# Reading a minibinder interface on a DUF6406 protein

The starting design is a helical minibinder of 89 residues, set against a DUF6406 domain-containing protein from Streptomyces. All structures and binding effects here come from computation, not experiment.

Target: MAGGVSVSYWLGEKTHQESLYDDWVNSMAAEVLLRNGVPAKRDGVRFIVRSVHLPEGLPVSVDLVVVTDQERDHLLGIGDTFPVREETWVLDRVENLPTLDWRVVLRKVE

Starting binder: NVIEFFREWFGEFGEDFYNLALSEPVRKLYEEALSDNPSDEAIREFYAELVRRFAESEGISEKTAEYVLNSPGFLNVGKKIVEELKKEQ

A model of the two together, with the target as the first chain:
């Protein structure tokens, strides 16, 4: 009866190519990735990360500028929320710290 | 391809940055940045010109342009843009 374990394992892991496709599709639908030094516009909203602070012994903080009809500045920790029009977004994570190639990931909550 | 890079990194700004980067006046003025071994300063000036032209076209505000120009990642973005543009040439 080893076949059931193999089938479950294979289905749970997906092929490498299918896993990359699913991650890419889900990321585009739910997340906004902002790179150091790159202004980005997503769904008509302009995002600029002004700075990322990683003080020794303290949590990371992100200075995020969000521009709709008005410009709003937010100082965010991981898990902090902020408004975008009628929606709520969250600072989900920051990747590749402490390098200069860091990326800030924002996610729409509701 | 290069347009997909601009769309990935810049989102809905991507096509405007791509079109500016490939325009004759920009490419002619900044041949050093597109050379085989460009200086960091040439790369910075190339990306700075893209950002300034984009701000002049009202693609981004002057305030946004200032944030971008002062970013610690500015040179690295310029390097990446140049790297991608060279793949198409």
């Amino acid at each position: 009866m080893a076949g059931g374990v193999s089938v479950s394992y294979w289905l749970g892991e997906k092929t490498h190519q299918e896993s990359l496709y699913d991650d890419w599709v889900n990321s585009m639908a739910a997340e906004v990735l902002l790179r150091n030094g790159v202004p980005a516009k997503r769904d008509g909203v302009r995002f600029i990360v002004r700075s990322v602070h990683l003080p020794e012994g303290l949590p990371v903080s992100v200075d995020l500028v969000v521009v709709t009809d008005q410009e709003r500045d937010h100082l965010l920790g991981i898990g902090d929320t902020f408004p975008v029009r009628e929606e709520t977004w969250v600072l989900d994570r920051v990747e590749n710290l402490p390098t200069l190639d860091w990326r800030v990931v924002l996610r729409k909550v509701e | 391809n290069v347009i997909e890079f601009f769309r990935e990194w810049f989102g809905e700004f991507g096509e405007d940055f791509y079109n500016l980067a490939l325009s004759e006046p920009v490419r002619k003025l900044y041949e050093e940045a597109l050379s085989d071994n460009p200086s960091d300063e040439a790369i910075r000036e190339f990306y700075a010109e893209l950002v300034r032209r984009f701000a002049e076209s009202e693609g981004i505000s002057e305030k946004t342009a200032e944030y971008v120009l002062n970013s610690p990642g500015f040179l690295n973005v310029g390097k990446k843009i140049v790297e991608e543009l060279k793949k198409e040439q």

The binder sits along the target's stretch from R35 to G44. Binder W9, F10 and F13 cover target V38, P39 and their neighbors, while the backbones of F10 and E12 hydrogen-bond to that of target K41. Helix 5 lies across the target strands bearing I48, R50, V65 and E71, and binder S71 and G73 meet the loop at target N36. Every replacement is in the binder, and each design is built on and compared with the running best, initially the starting design.

## The K41 strand and the N36 loop

With E12→R/K63→A, predicted affinity decreases sharply. The model cannot place this binder reliably. E12 had hydrogen-bonded to the backbone of target K41, D43 and G44, and K63 had formed a salt bridge with target E71. Arginine might seem a good partner for target D43, but it also brings positive charge toward K41 and R42.

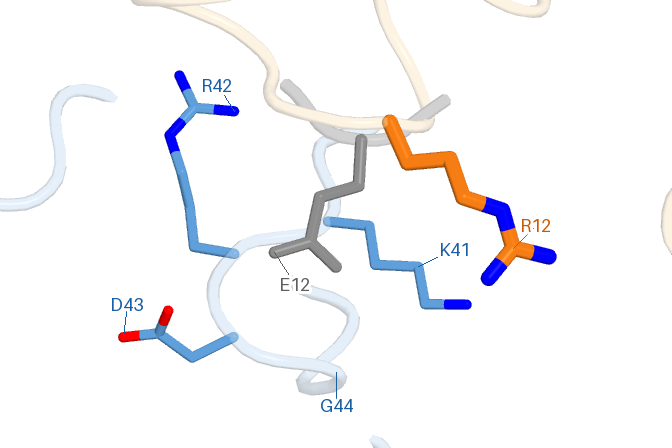
E12→R overlaid on the earlier pose near target K41, R42, D43 and G44, with the old side chain gray, the new one orange and target residues blue. Dashes in these pictures mark polar contacts in a single prediction; the text counts only contacts that most of the models share.

W9→Q/F10→E/E12→N/Y67→F is strongly disfavored by the calculation. No dependable binding mode emerges. Polar side chains take the place of the rings covering target V38 and P39, a plausible cost, although E12 and the hydroxyl of Y67 disappear too.

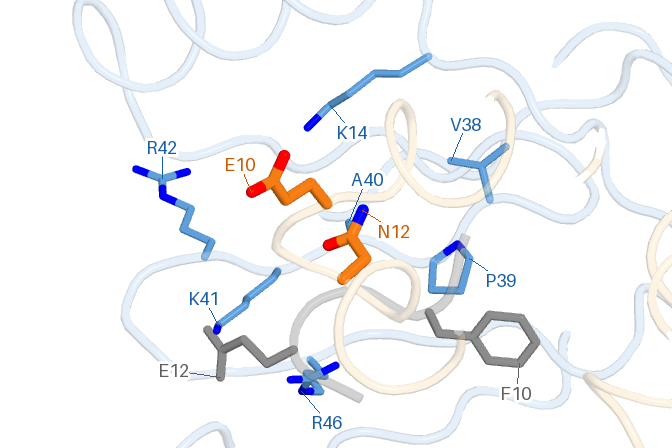
E12→N and F10→E beside target V38, P39, K41 and R42.

A42→V/G73→N increases predicted affinity and becomes the running best. Binder position 42 has no steady target contact before or after. G73 offered only a backbone hydrogen bond to target N36, whereas N73 bonds to that residue's backbone and rests against N36 and L100. Elsewhere, binder E58 gains a salt bridge with target K41, while a few contacts lapse, including the K63 bridge. Asparagine is the likelier contributor, but it is not tested alone.

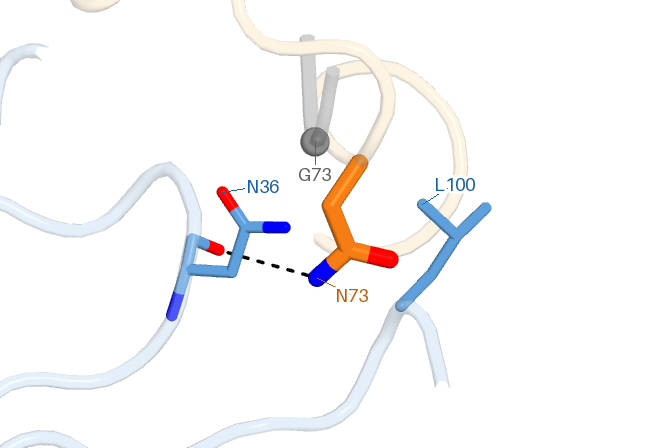
G73→N with target N36 and L100.

Predicted affinity falls steeply for Y67→F/S71→T. The binder's position becomes uncertain. Phenylalanine lacks the hydroxyl with which Y67 now bonds to target R50. Threonine keeps a hydroxyl, but its extra methyl may crowd the spot where S71 bonds to target N36.

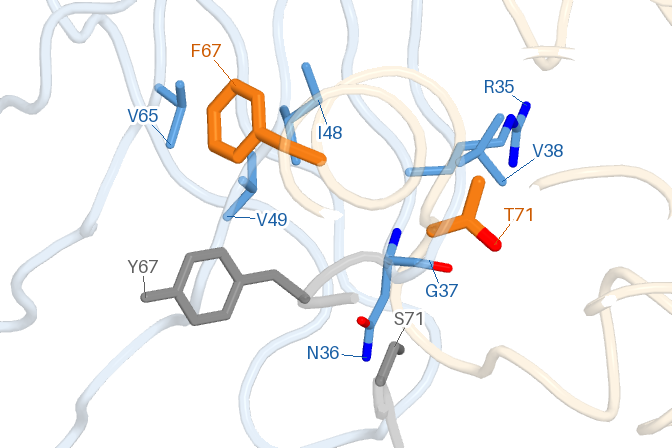
Y67→F and S71→T overlaid on the earlier pose near target N36, G37, I48 and V65.

## The surfaces around R35, P39 and E71

The calculation disfavors W9→Y/L50→I/Y67→E/K87→R. E67 makes a salt bridge with target R50, but Y9 touches only target R35, where tryptophan also covered V38. Neighboring F10 loses its contact with target P39 and its backbone bond to K41. Binder positions 50 and 87 make no lasting contact. A new salt bridge apparently cannot offset a loosened helix 1.

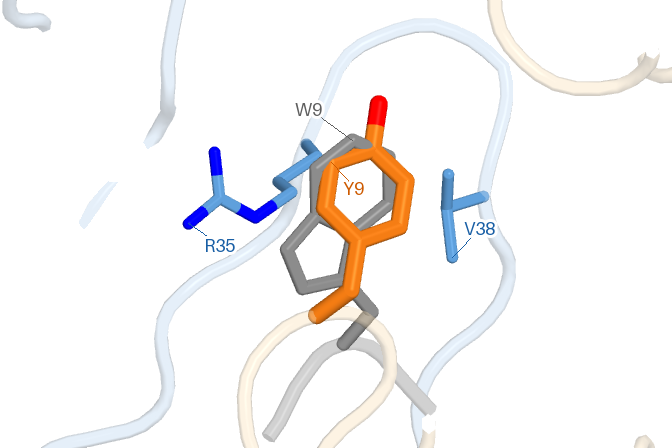
W9→Y with target R35 and V38.

G11→Y/S61→N brings a large decrease in predicted affinity. No reliable pose is found. G11 only grazed target K41, but it lies between the backbone-bonded F10 and E12, where glycine's flexibility may matter. S61 held target E71 through both backbone and side chain, an arrangement that asparagine may not reproduce.

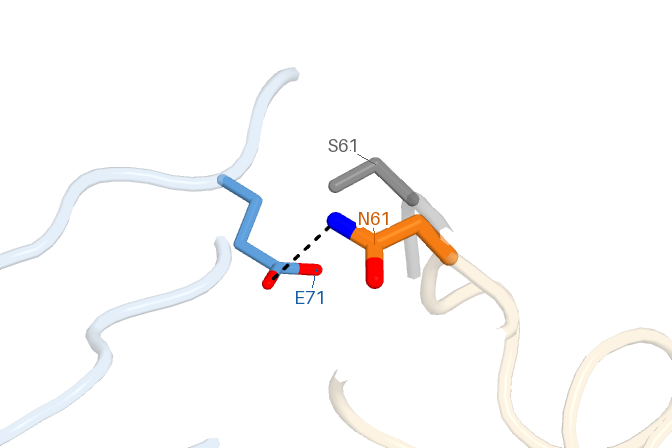
S61→N beside target E71.

R7→L/F13→E is heavily disfavored by the calculation. Position 7 has no steady contact in either form. F13 lay against target P39, A40, K41 and R46, whereas E13 scarcely reaches K41. The binder shifts, and Y47 loses its hydrogen bond to the backbone of target G37. Burying a charge near P39 may be costly despite the basic residues nearby.

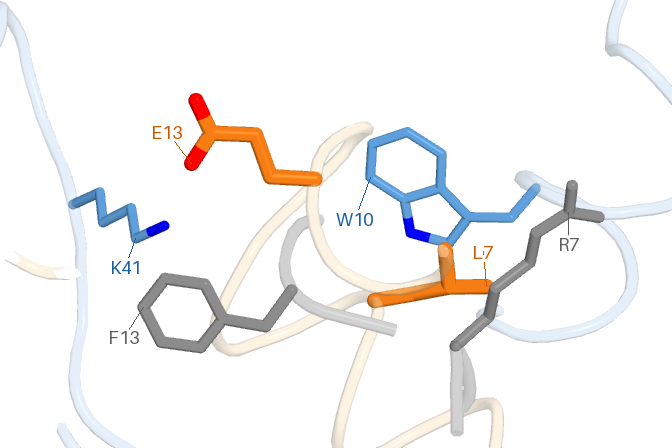
F13→E and R7→L near target W10 and K41, with the old binder overlaid on the new pose.

For T64→V/Y67→E/S71→L/N73→W, predicted affinity drops a long way. The pose is unresolved. The original residues hydrogen-bonded to target E71, R50 and, for the last two, N36. Valine and leucine cannot make such side-chain bonds, and tryptophan may be too bulky beside the loop.

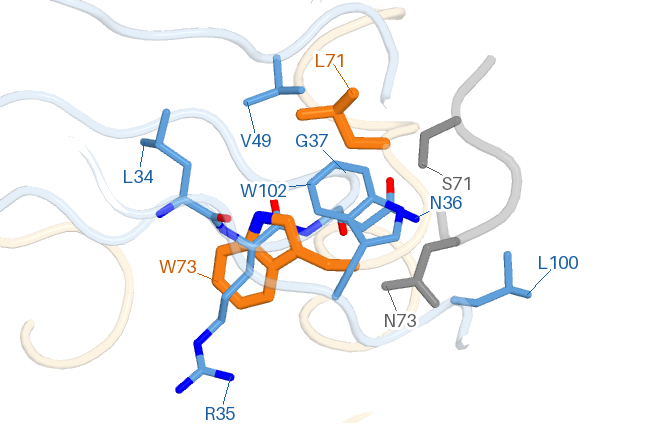
N73→W and S71→L overlaid on the earlier pose around target N36, G37, L100 and W102.

F13→Q/Y47→V also lowers predicted affinity greatly. Again the model settles on no clear placement. Glutamine puts a polar group where the ring met target P39, and valine cannot supply Y47's bond to the target G37 backbone. Either could be responsible.

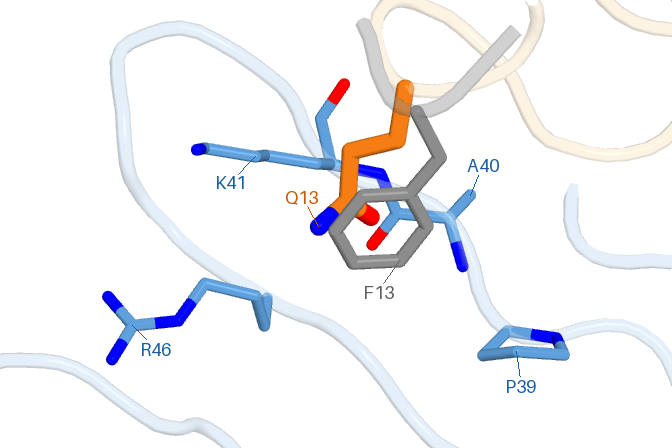
F13→Q overlaid on the earlier pose by target P39, A40, K41 and R46.

## The basic patch at K41 and R46

The calculation strongly disfavors R7→Y/E58→H/S61→A/P72→I. It yields no trustworthy complex. R7 had no regular partner, but the other replacements remove E58's salt bridges to target K41 and R46, S61's hydroxyl at target E71, and the proline resting on target L100. Their separate costs are unknown.

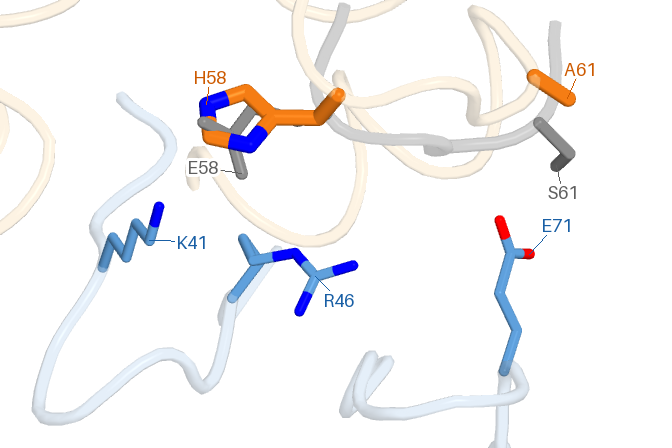
E58→H and S61→A overlaid on the earlier pose with target K41, R46 and E71.

Predicted affinity decreases with F10→L/E58→V. Leucine preserves the contacts with target V38 and P39 and the backbone bond to K41. Valine, however, no longer engages target K41 or R46. Binder K63 regains its salt bridge, but Y47 loses its bond to target G37. The contacts point more toward position 58, without clearing leucine.

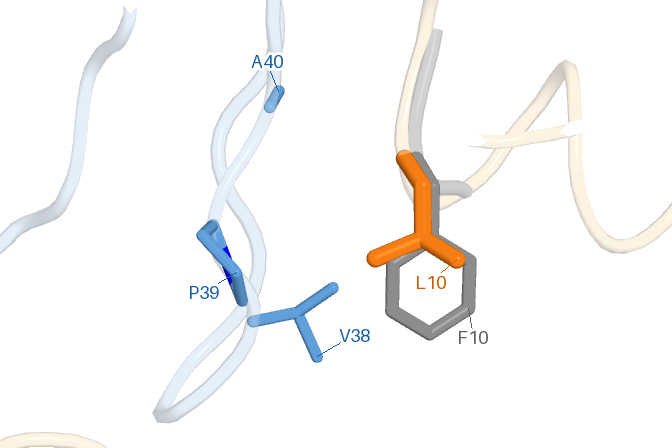
F10→L against target V38, P39 and A40.

N1→D/E58→R/Y67→Q/N76→T is disfavored by a wide margin in the calculation. Its pose remains in doubt. N1 and N76 had little or no target contact. Arginine at 58 would face the like charges of target K41 and R46, and Q67 gives up the ring that lay against target R50.

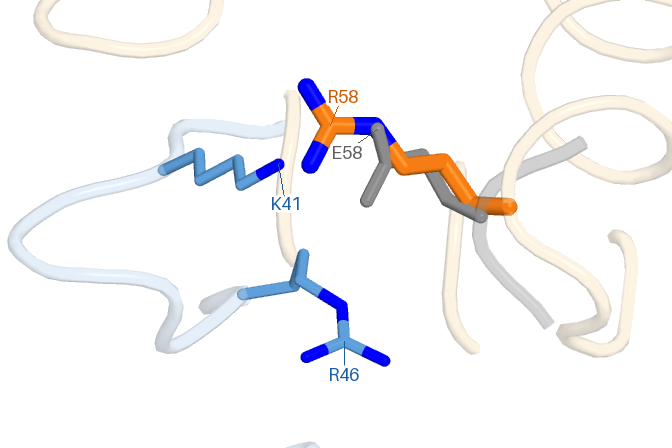
E58→R overlaid on the earlier pose facing target K41 and R46.

## The strand edge and its neighbors

With F6→M/F13→A, predicted affinity increases, and this design becomes the running best. Position 6 has no steady contact either way. A13 touches only target K41, surrendering P39, A40 and R46, while binder V68 gains contact with target G37. The contacts do not readily explain the gain. The ring is evidently dispensable here, so the earlier designs with E13 and Q13 may have suffered from their longer polar side chains or from the accompanying replacements.

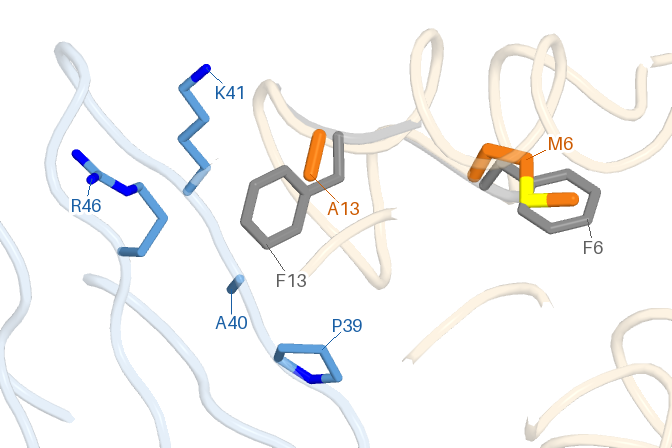
F13→A and F6→M with target P39, A40, K41 and R46.

F10→L/Y47→V causes a large fall in predicted affinity. L10 again contacts target V38 and P39 and bonds to K41. V47 loses the target G37 backbone bond, and binder V68 and Y67 lose their contact with G37 and bond to R50, respectively. Binder D16 gains a salt bridge to target K41. Both designs containing V47 fare badly, which suggests that tyrosine matters, though neither isolates it.

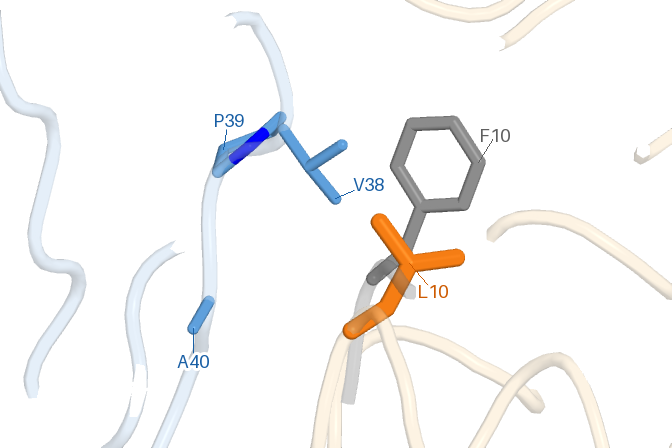
F10→L beside target V38, P39 and A40.

The calculation weighs heavily against E12→L/D16→N/F54→L/Y67→L. No convincing placement results. D16 and F54 touched the target only lightly. Leucine at 12 cannot make glutamate's side-chain bonds to the backbone of target D43 and G44, and leucine at 67 cannot bond to target R50.

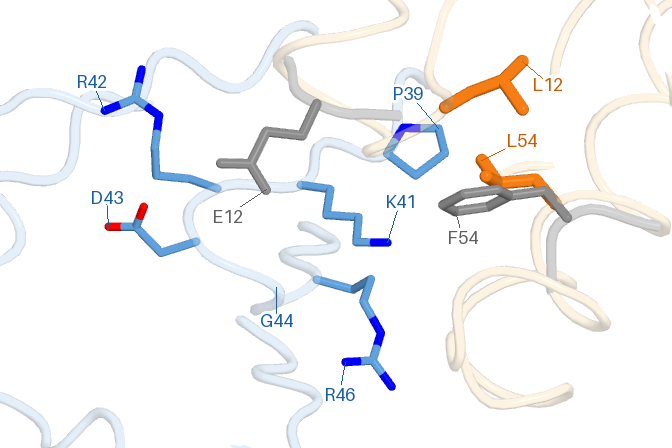
E12→L and F54→L overlaid on the earlier pose near target P39, K41, D43, G44 and R46.

E8→D/L22→Q/E58→Q/E88→A is favored by the calculation and becomes the running best. The shorter D8 loses the salt bridge to target R35, and positions 22 and 88 have no steady contacts. Q58 trades its salt bridges for a hydrogen bond to target K41, while keeping its packing and backbone bond with R46. Binder D16 now pairs with K41, and Y67 gains contact with target V65. A charge at 58 thus seems unnecessary, although no single replacement can be credited.

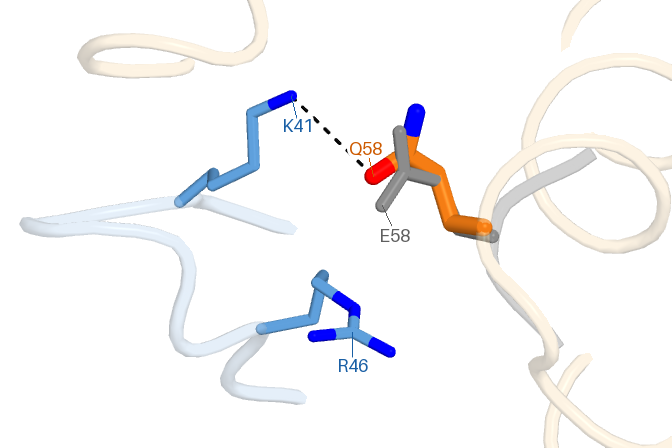
E58→Q with target K41 and R46.

Predicted affinity decreases markedly with F10→M/S71→K. The model finds no secure pose. Methionine is a more flexible cover for target V38 and P39 than phenylalanine, and lysine puts a long, charged chain where a small serine bonded to target N36.

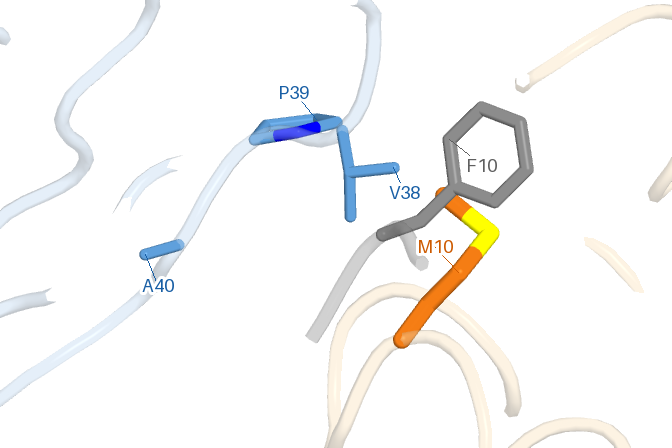
F10→M against target V38, P39 and A40.

## What the target asks of a binder

The best design overall carries F6→M/E8→D/F13→A/L22→Q/A42→V/E58→Q/G73→N/E88→A. Its predicted affinity is far higher than that of the start, and its interface is modelled with confidence.

Final binder: NVIEFMRDWFGEAGEDFYNLAQSEPVRKLYEEALSDNPSDEVIREFYAELVRRFAESQGISEKTAEYVLNSPNFLNVGKKIVEELKKAQ

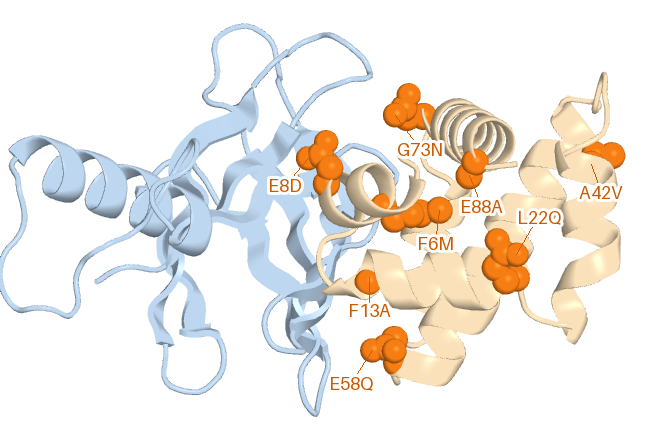
The final complex, with the target pale blue, the binder pale orange and side chains that differ from the start as orange spheres.

Because replacements came in groups, the preferences at individual positions are inferences. The predictions favor aromatic binder residues W9 and F10 over the target's V38 and P39 patch, with the backbones of F10 and E12 paired to target K41. They favor glutamate at 12 for the D43 and G44 backbone, and accept a small alanine at 13.

At the target's N36 and G37 loop, they favor hydrogen bonds from binder Y47, a compact S71 and N73. The basic K41 and R46 patch suits a hydrogen-bond acceptor at 58, glutamine or glutamate, with D16 nearby. Across the strands, binder S61 and T64 offer hydroxyls to target E71, Y67 both packs against and bonds to target R50, and I60 and V68 add nonpolar packing.

The predictions disfavor designs that put arginine at 12 or 58, add bulk at 11 or 71, place glutamate or glutamine at 13, or give up tyrosine at 47 or 67. On this target, they favor preserving the hydrogen bonds and nonpolar cover over adding salt bridges.